Substitutions in an antibody Fv modelled against a c-type cytochrome

The target was a c-type cytochrome from Erythrobacteraceae, possibly one domain of a larger protein. Its site combined helical residues, including Arg55, Pro71, Ser72, Tyr73, Glu75 and Asp95, with loop residues such as Asp68, Asp70, Ile82, Arg90 and the tail from Asn109 to Lys113. All structures and binding effects described here were computed, and none was measured.

Target sequence: MKGLIAFAGLASLAAGTAYAVTPDDRVAAGQKVFEAKCALCHAKVGTGTMMLARRLGEADAMLANRKDLDPSYVEAVVRHGIGSMPAITRVEVSDEQLGQIAAYLTRNNPEEK

Starting Fv: VH: EVQLQESGPSLVKPSQTLSLTCSVTGDSAKYPSWSWIRKFPGNKLEYMGYIASDGGTLYHPSLKSRISITRDTSKNQHYLQLSSVTTEDTATYYCANLYRGYWGEGTLVTVSA VL: DIVLTQSPATLSVTPGDSVSLSCRASQSISNYLHWYQQKSHESPRLLIKYASTLASGIPSRFSGSGSGTDFTLSINSVETEDFGMYFCQQSKDFPYTFGGGTKLEIK

Predicted structure:
Amino acid sequence: MKGLIAFAGLASLAAGTAYAVTPDDRVAAGQKVFEAKCALCHAKVGTGTMMLARRLGEADAMLANRKDLDPSYVEAVVRHGIGSMPAITRVEVSDEQLGQIAAYLTRNNPEEK
Amino acid sequence: EVQLQESGPSLVKPSQTLSLTCSVTGDSAKYPSWSWIRKFPGNKLEYMGYIASDGGTLYHPSLKSRISITRDTSKNQHYLQLSSVTTEDTATYYCANLYRGYWGEGTLVTVSA
Amino acid sequence: DIVLTQSPATLSVTPGDSVSLSCRASQSISNYLHWYQQKSHESPRLLIKYASTLASGIPSRFSGSGSGTDFTLSINSVETEDFGMYFCQQSKDFPYTFGGGTKLEIK
């Protein structure tokens, strides 16, 4: 049992012992929520992407590729809207899902010095 | 490195419009948003709103009818306008980038007859 | 609006003491809680972002912990330069709000 538990720290992967969700897991969950709830407008051919491309240029139009967003800014824009983007309610995207989206969209930010 | 400096009149009469300029120097163009915050007598801090790098704004609901935050990207400047001021608007006003922790030196604005 | 309640209002200590400052939110803010220091006649200085991440250039004697509604700023072995005001600020829900502050002063 003890040898299995020490080695099966891996065996509890599927059952989810007290092991915390890793940052990569949160990002992966955020990607799924972003694809389900946001990508209609913010994928490569979406209306949101096209409007951002007009203002910022094509290089900065894909939200998923940005390196300059911050998590609280993402959450504020989603909840309150900005410009042509409407506010998104907690019924549509829960607070937990919104945090996951923010983690996904900011995954590529450079580390602070 | 980024430096922020507030400028504008230190004395404004009631019912007038308070107008402040935030001048940003250094590598500032890549940051996603710039904020205005004020500190009242008695050390109470109030977040007033922000302007994003794409021009979008978000304002504190209590100020929404009186506040305007705008920018001139060619001058690296952001502007705060607060209309119809009263003595209750007397405060030290800061511009800031909260994500990176950059704050201006602050400027005291007194609203007095 | 999310109310942040800081305690104690004033904390008197001797250099070398270790201290903890409390910030409590009126509803869950996940880890979207930030800590600032403000000395007299200076601008606020970011110490901790997102509950526990040390900001660039901040000494390691500062640390943050908590999530949800209860947050703590800890200073291990207070130095004379640490005296001043400390504010927490939440960025989970707009409008962003600040706590009322804790004054850290020499005993």

Numbering is sequential along each chain. Antibody residues are marked VH or VL, and unmarked residues belong to the target. Each step was compared with the baseline, the best design up to that point.

The first step combined VH G56N, VL Y32K and VL K92N. VH Gly56 had grazed Ile82, VL Tyr32 had lain against Pro71, Ser72 and Glu75, hydrogen bonding to the last, and VL Lys92 had formed a salt bridge with Glu75. Predicted binding was improved, and all three entered the baseline. VH Asn56 hydrogen bonded to Tyr73 and packed against Ile82. VL Lys32 took over the Glu75 salt bridge and reached the Asp95 backbone, while VL Asn92 also bonded to Asp95. The wider polar network probably helped, although no single substitution could be credited.

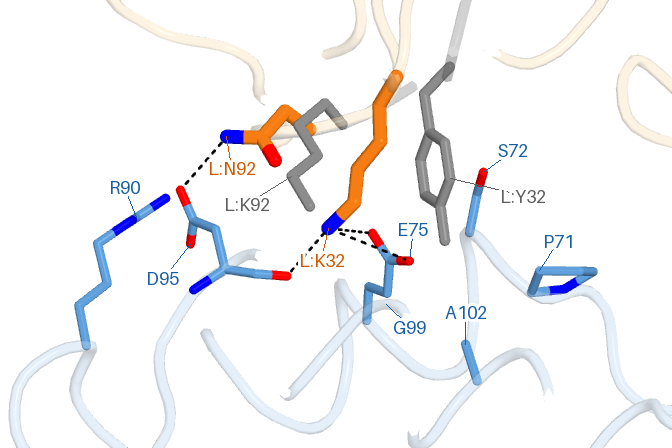
VL Y32K and VL K92N near Glu75 and Asp95, with old side chains in gray, new ones in orange and target residues in blue. Dashes in these pictures mark polar contacts in a single prediction; the description keeps to bonds found in a majority of the models.

Step 2 introduced VH Y31V, VL Y50F and VL S56E. The two tyrosines had made light contacts, VH Tyr31 with Pro110 and VL Tyr50 with Pro71 and Ser72, and VL Ser56 had bonded to the Lys113 backbone. Predicted affinity was far lower. No reliable pose emerged, so the cause was uncertain, though a glutamate near Glu112 may have been repelled.

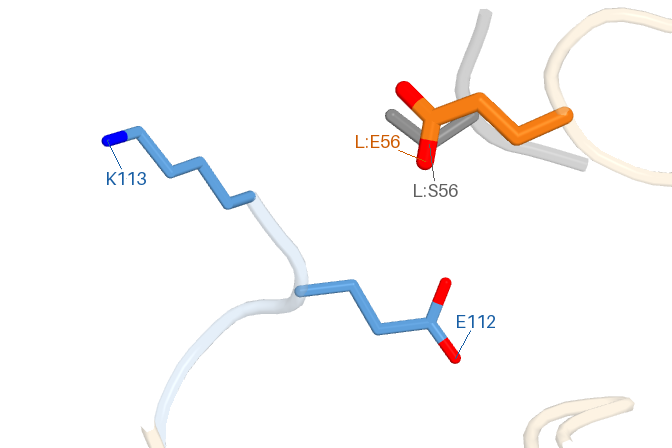
VL S56E with Glu112 and Lys113.

In step 3, VH S33T and VL Y50D replaced residues that had only brushed the target, at Asp70 and at Pro71 and Ser72, respectively. The pair was computed to be unfavorable. VH Thr33 gained hydrogen bonds to Asp70, but VL Asp50 found no steady partner, and the bonds from VL Lys32 and VL Asn92 to Asp95 disappeared. Added negative charge may have suited this acidic surface poorly.

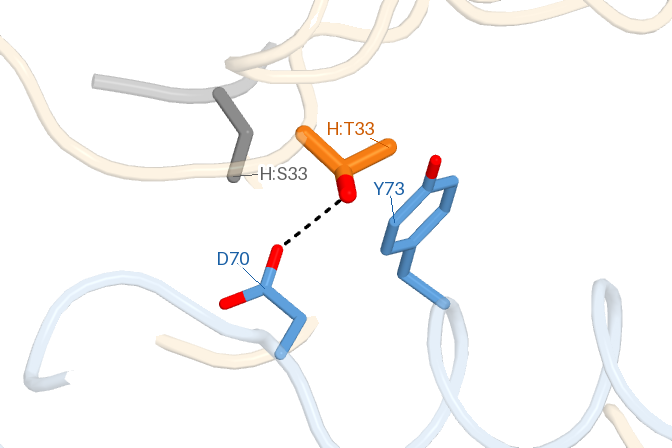
VH S33T with Asp70 and Tyr73.

Step 4 paired VH D27Y, at a position without steady target contact, with VL N92H, where asparagine had bonded to Asp95. The variant was a poorer predicted binder. VH Tyr27 stayed out of contact and VL His92 kept the bond, but VL Lys32 lost its packing against Glu75 and its bond to the Asp95 backbone. The larger ring may have displaced this lysine.

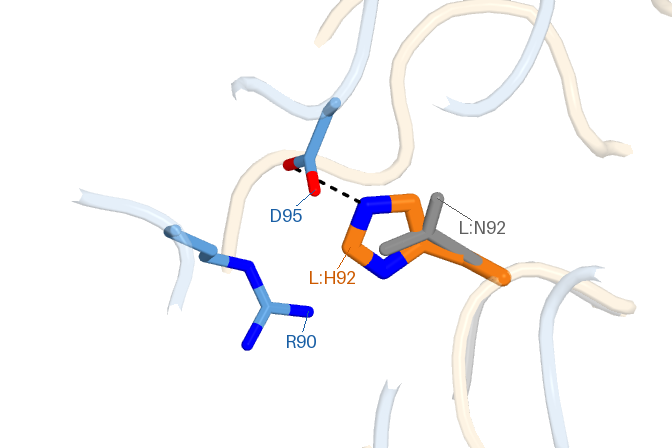
VL N92H with Arg90 and Asp95, the old binder laid onto the new pose.

VH P32L and VL D93S came next. VH Pro32 had no steady contact in the baseline, whereas VL Asp93 formed a salt bridge with Arg90 and lay near the like-charged Asp95. Predicted binding was reduced. VL Ser93 hydrogen bonded to Arg90 and VH Leu32 made no lasting contact. Elsewhere, despite some gains, bonds from VH Tyr99 to Asn109 and VL Asn92 to Asp95 were lost, perhaps because removing the proline altered the loop's shape.

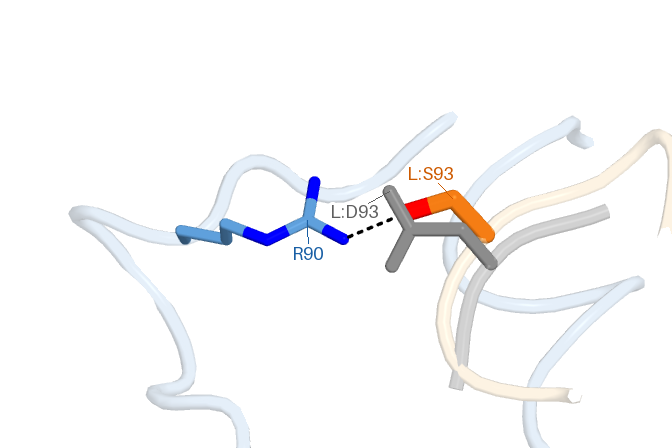
VL D93S with Arg90.

Step 6 tested VH Y99L with VL K32T. VH Tyr99 had rested on Asp70 and Pro71 and bonded to Asn109, and VL Lys32 had linked Glu75 and Asp95. These substitutions were expected to hurt greatly. The complex could not be modelled with confidence, plausibly because both sets of polar contacts were disrupted together.

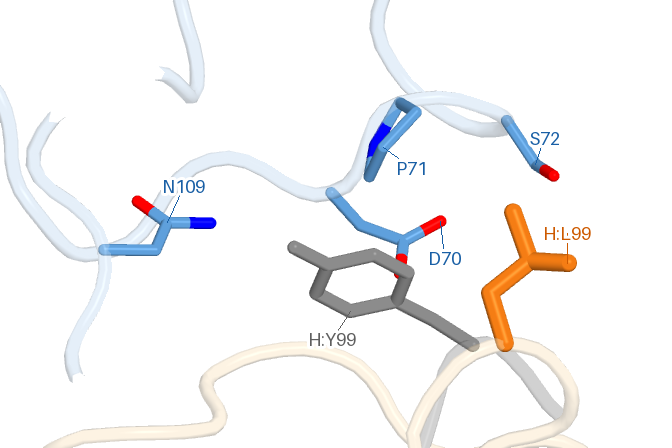
VH Y99L with Asp70, Pro71, Ser72 and Asn109.

Step 7 joined VH Y99I to VL D93S, changing the same tyrosine and the partner of Arg90. Predicted affinity fell sharply, again without a dependable pose. An aliphatic side chain lacks tyrosine's ring and hydroxyl, which may explain the loss, although the serine could have contributed.

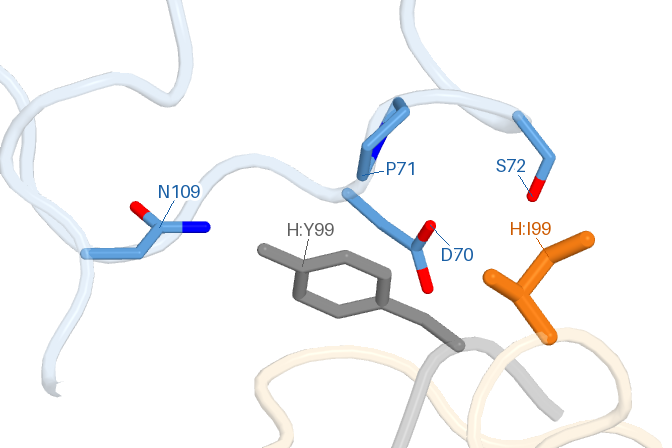
VH Y99I with Asp70, Pro71, Ser72 and Asn109.

In step 8, VH W34L changed a residue with no steady target contact, and VL F94S removed a ring that had packed against His80. The result was a better predicted binder and became the baseline. VH Leu34 remained out of contact, VL Ser94 only skimmed Ala76 and His80, and VH Asn56 gained packing against Tyr73. These small differences did not clearly explain the gain.

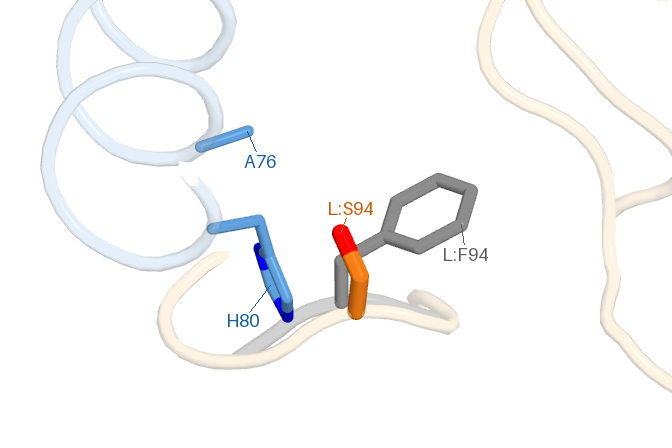
VL F94S with Ala76 and His80.

Step 9 comprised VL D93V and VL Y96K. The aspartate had paired with Arg90, and the tyrosine had packed against Ser72 and bonded to its backbone. Predicted affinity was higher, and both were carried forward. VL Val93 scarcely reached Arg90, VL Lys96 hydrogen bonded to Ser72, and VH Arg100 regained packing against Glu112. The Arg90 salt bridge thus appeared dispensable, and a more positive binder may have complemented the acidic site.

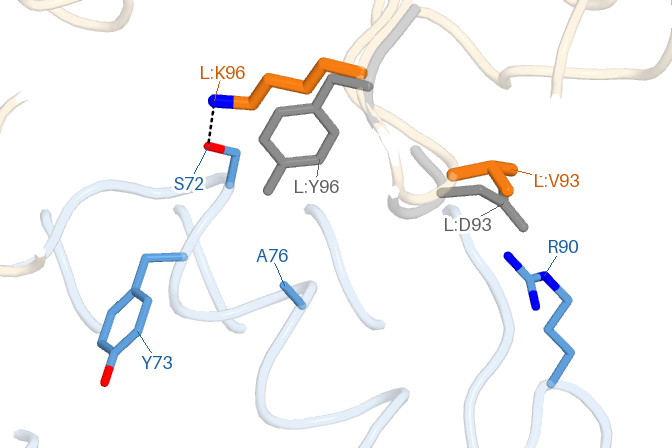
VL Y96K and VL D93V with Ser72, Tyr73, Ala76 and Arg90.

Step 10 brought in VH N56R and VL S30E. VH Asn56 had engaged Tyr73 and Ile82, and VL Ser30 had lightly touched Asp95. Predicted binding was greatly reduced. VH Arg56 lay beside Arg55 and VL Glu30 beside Asp95, suggesting charge repulsion at both positions. The Tyr73 hydrogen bond from VH position 56 and both bonds to Asp95 were also lost.

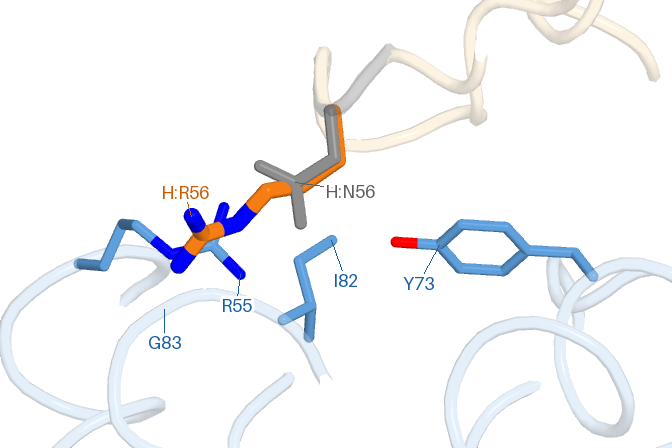
VH N56R with Arg55, Tyr73 and Ile82.

VH S53V, VH R100N and VL K32R made up step 11. VH Ser53 had bonded to Asp68, VH Arg100 to the Pro110 backbone and, by a salt bridge, to Glu112, and VL Lys32 to Glu75 and Asp95. The combination was computed to be highly unfavorable. VL Arg32 preserved the lysine's polar contacts, but VH Val53 and VH Asn100 retained only packing, and VL Asn92 released Asp95. These missing bonds were the likely cause.

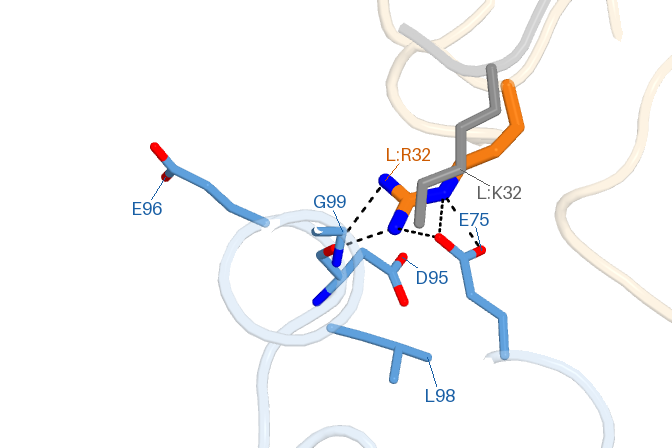
VL K32R with Glu75 and Asp95.

Step 12 applied VH A52D and VH D54N. VH Ala52 had packed against Tyr73, while VH Asp54 had paired with Arg55, touched Leu56 and bonded to Tyr73. This was a much poorer predicted binder, with no convincing pose. Neutralizing the partner of Arg55 and placing a charge against the Tyr73 ring could each have been costly.

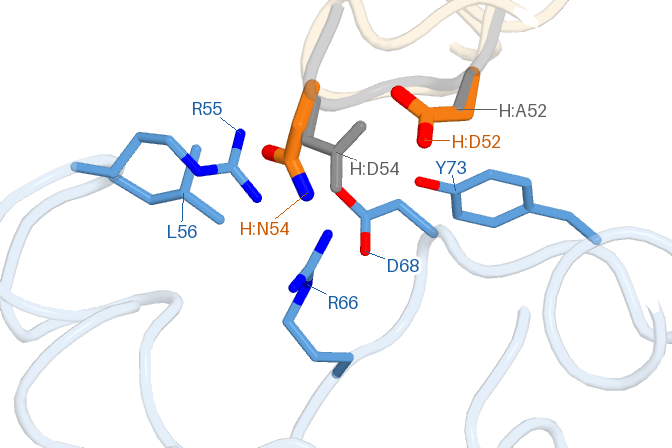
VH D54N and VH A52D with Arg55, Leu56 and Tyr73, the variant laid onto the earlier design's pose.

Step 13 revisited VH S33T alongside VL S94F. VH Ser33 now bonded to Asp70, and VL Ser94 lay at the edge of Ala76 and His80. Predicted binding was essentially unchanged, and the baseline was kept. VH Thr33 retained the bond and added packing, VL Phe94 made only glancing contact, and VH Asp54 lost its bond to Tyr73. Both positions seemed tolerant, hinting that VL Y50D mattered more in step 3 and VH W34L in step 8.

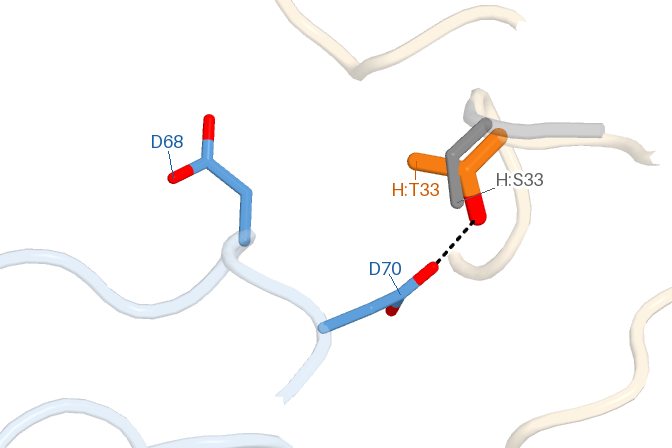
VH S33T with Asp68 and Asp70.

In step 14, VH Y99F removed the hydroxyl that had bonded to Asn109, and VL N92T replaced a partner of Asp95. Predicted affinity was much lower. VH Phe99 still covered Asp70 and Pro71, but the pose shifted, VL Thr92 lost contact, and VH Arg100 and VL Lys32 lost backbone hydrogen bonds. The two original bonds may have held the Fv in register.

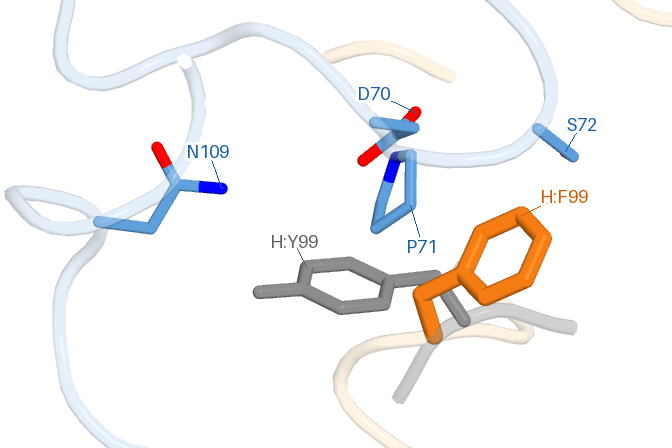
VH Y99F with Asp70, Pro71, Ser72 and Asn109.

Step 15 combined VH D54N, again at the partner of Arg55, with VL Y50W, where tyrosine had grazed Pro71. The pair was expected to hurt severely, and no trustworthy pose was found. The parallel with step 12 implicated the salt bridge, although tryptophan's bulk may also have interfered.

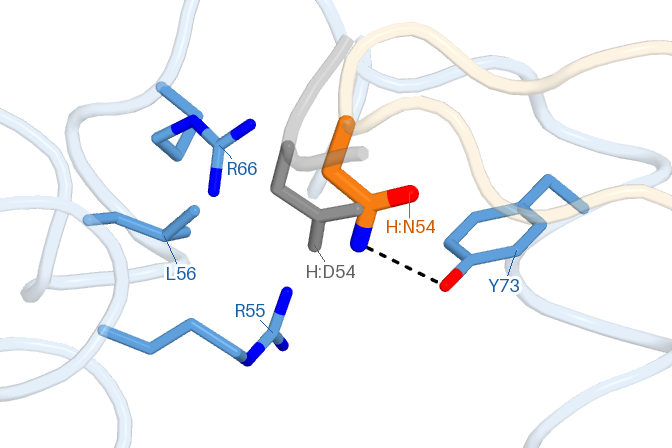
VH D54N with Arg55, Leu56 and Tyr73.

Step 16 tested VH R100Y and VL S94P. The arginine had held Pro110 and Glu112, and the serine had just reached Ala76 and His80. Predicted binding was reduced. VL Pro94 packed against His80, and VH Tyr100 kept the Pro110 bond and Glu112 packing but could not form a salt bridge, which probably accounted for the decline.

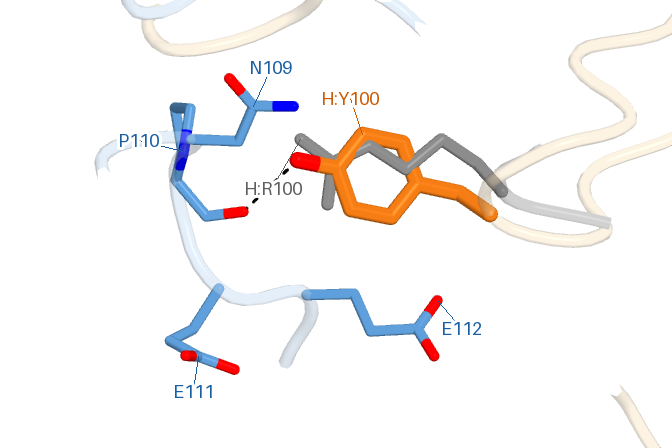
VH R100Y with Pro110 and Glu112.

The best design was that of step 9, carrying VH W34L and G56N and VL Y32K, K92N, D93V, F94S and Y96K. Its predicted binding was far better than that of the starting Fv, and its interface was modelled with moderate confidence.

Final Fv: VH: EVQLQESGPSLVKPSQTLSLTCSVTGDSAKYPSLSWIRKFPGNKLEYMGYIASDGNTLYHPSLKSRISITRDTSKNQHYLQLSSVTTEDTATYYCANLYRGYWGEGTLVTVSA VL: DIVLTQSPATLSVTPGDSVSLSCRASQSISNKLHWYQQKSHESPRLLIKYASTLASGIPSRFSGSGSGTDFTLSINSVETEDFGMYFCQQSNVSPKTFGGGTKLEIK

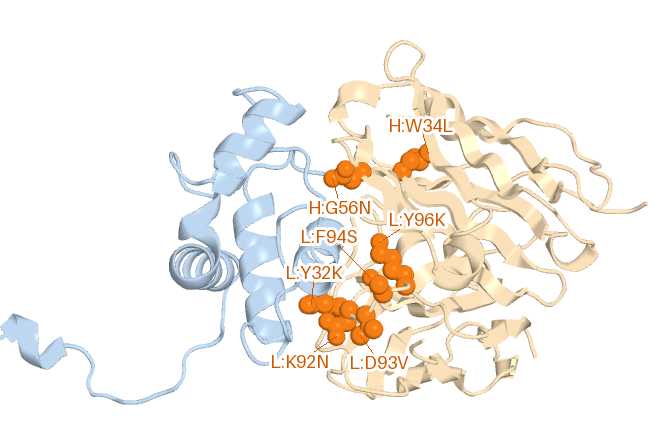
The whole final complex, with the target in pale blue, the binder in pale orange and side chains that differ from the start as orange spheres.

Because substitutions were always combined, individual preferences remained inferences. The predictions favored charges matched to their neighbors: aspartate at VH 54 for Arg55, arginine at VH 100 for Glu112, and lysine at VL 32 for Glu75. They favored tyrosine at VH 99, with its ring on Asp70 and Pro71 and its hydroxyl toward Asn109. Compact polar side chains suited VH 33 and VH 53 (Asp70 and Asp68), VH 56 (Tyr73) and VL 92 (Asp95), while lysine at VL 96 reached Ser72. VH Tyr50, Ala52 and Leu58 supplied packing around Tyr73, and close contact with His80 or Arg90 appeared optional. The predictions disfavored positive charge beside Arg55, added acids near Asp95 or Glu112, replacement of VL Tyr50, and substitutions that kept packing but gave up hydrogen bonds or salt bridges at the main VH contacts.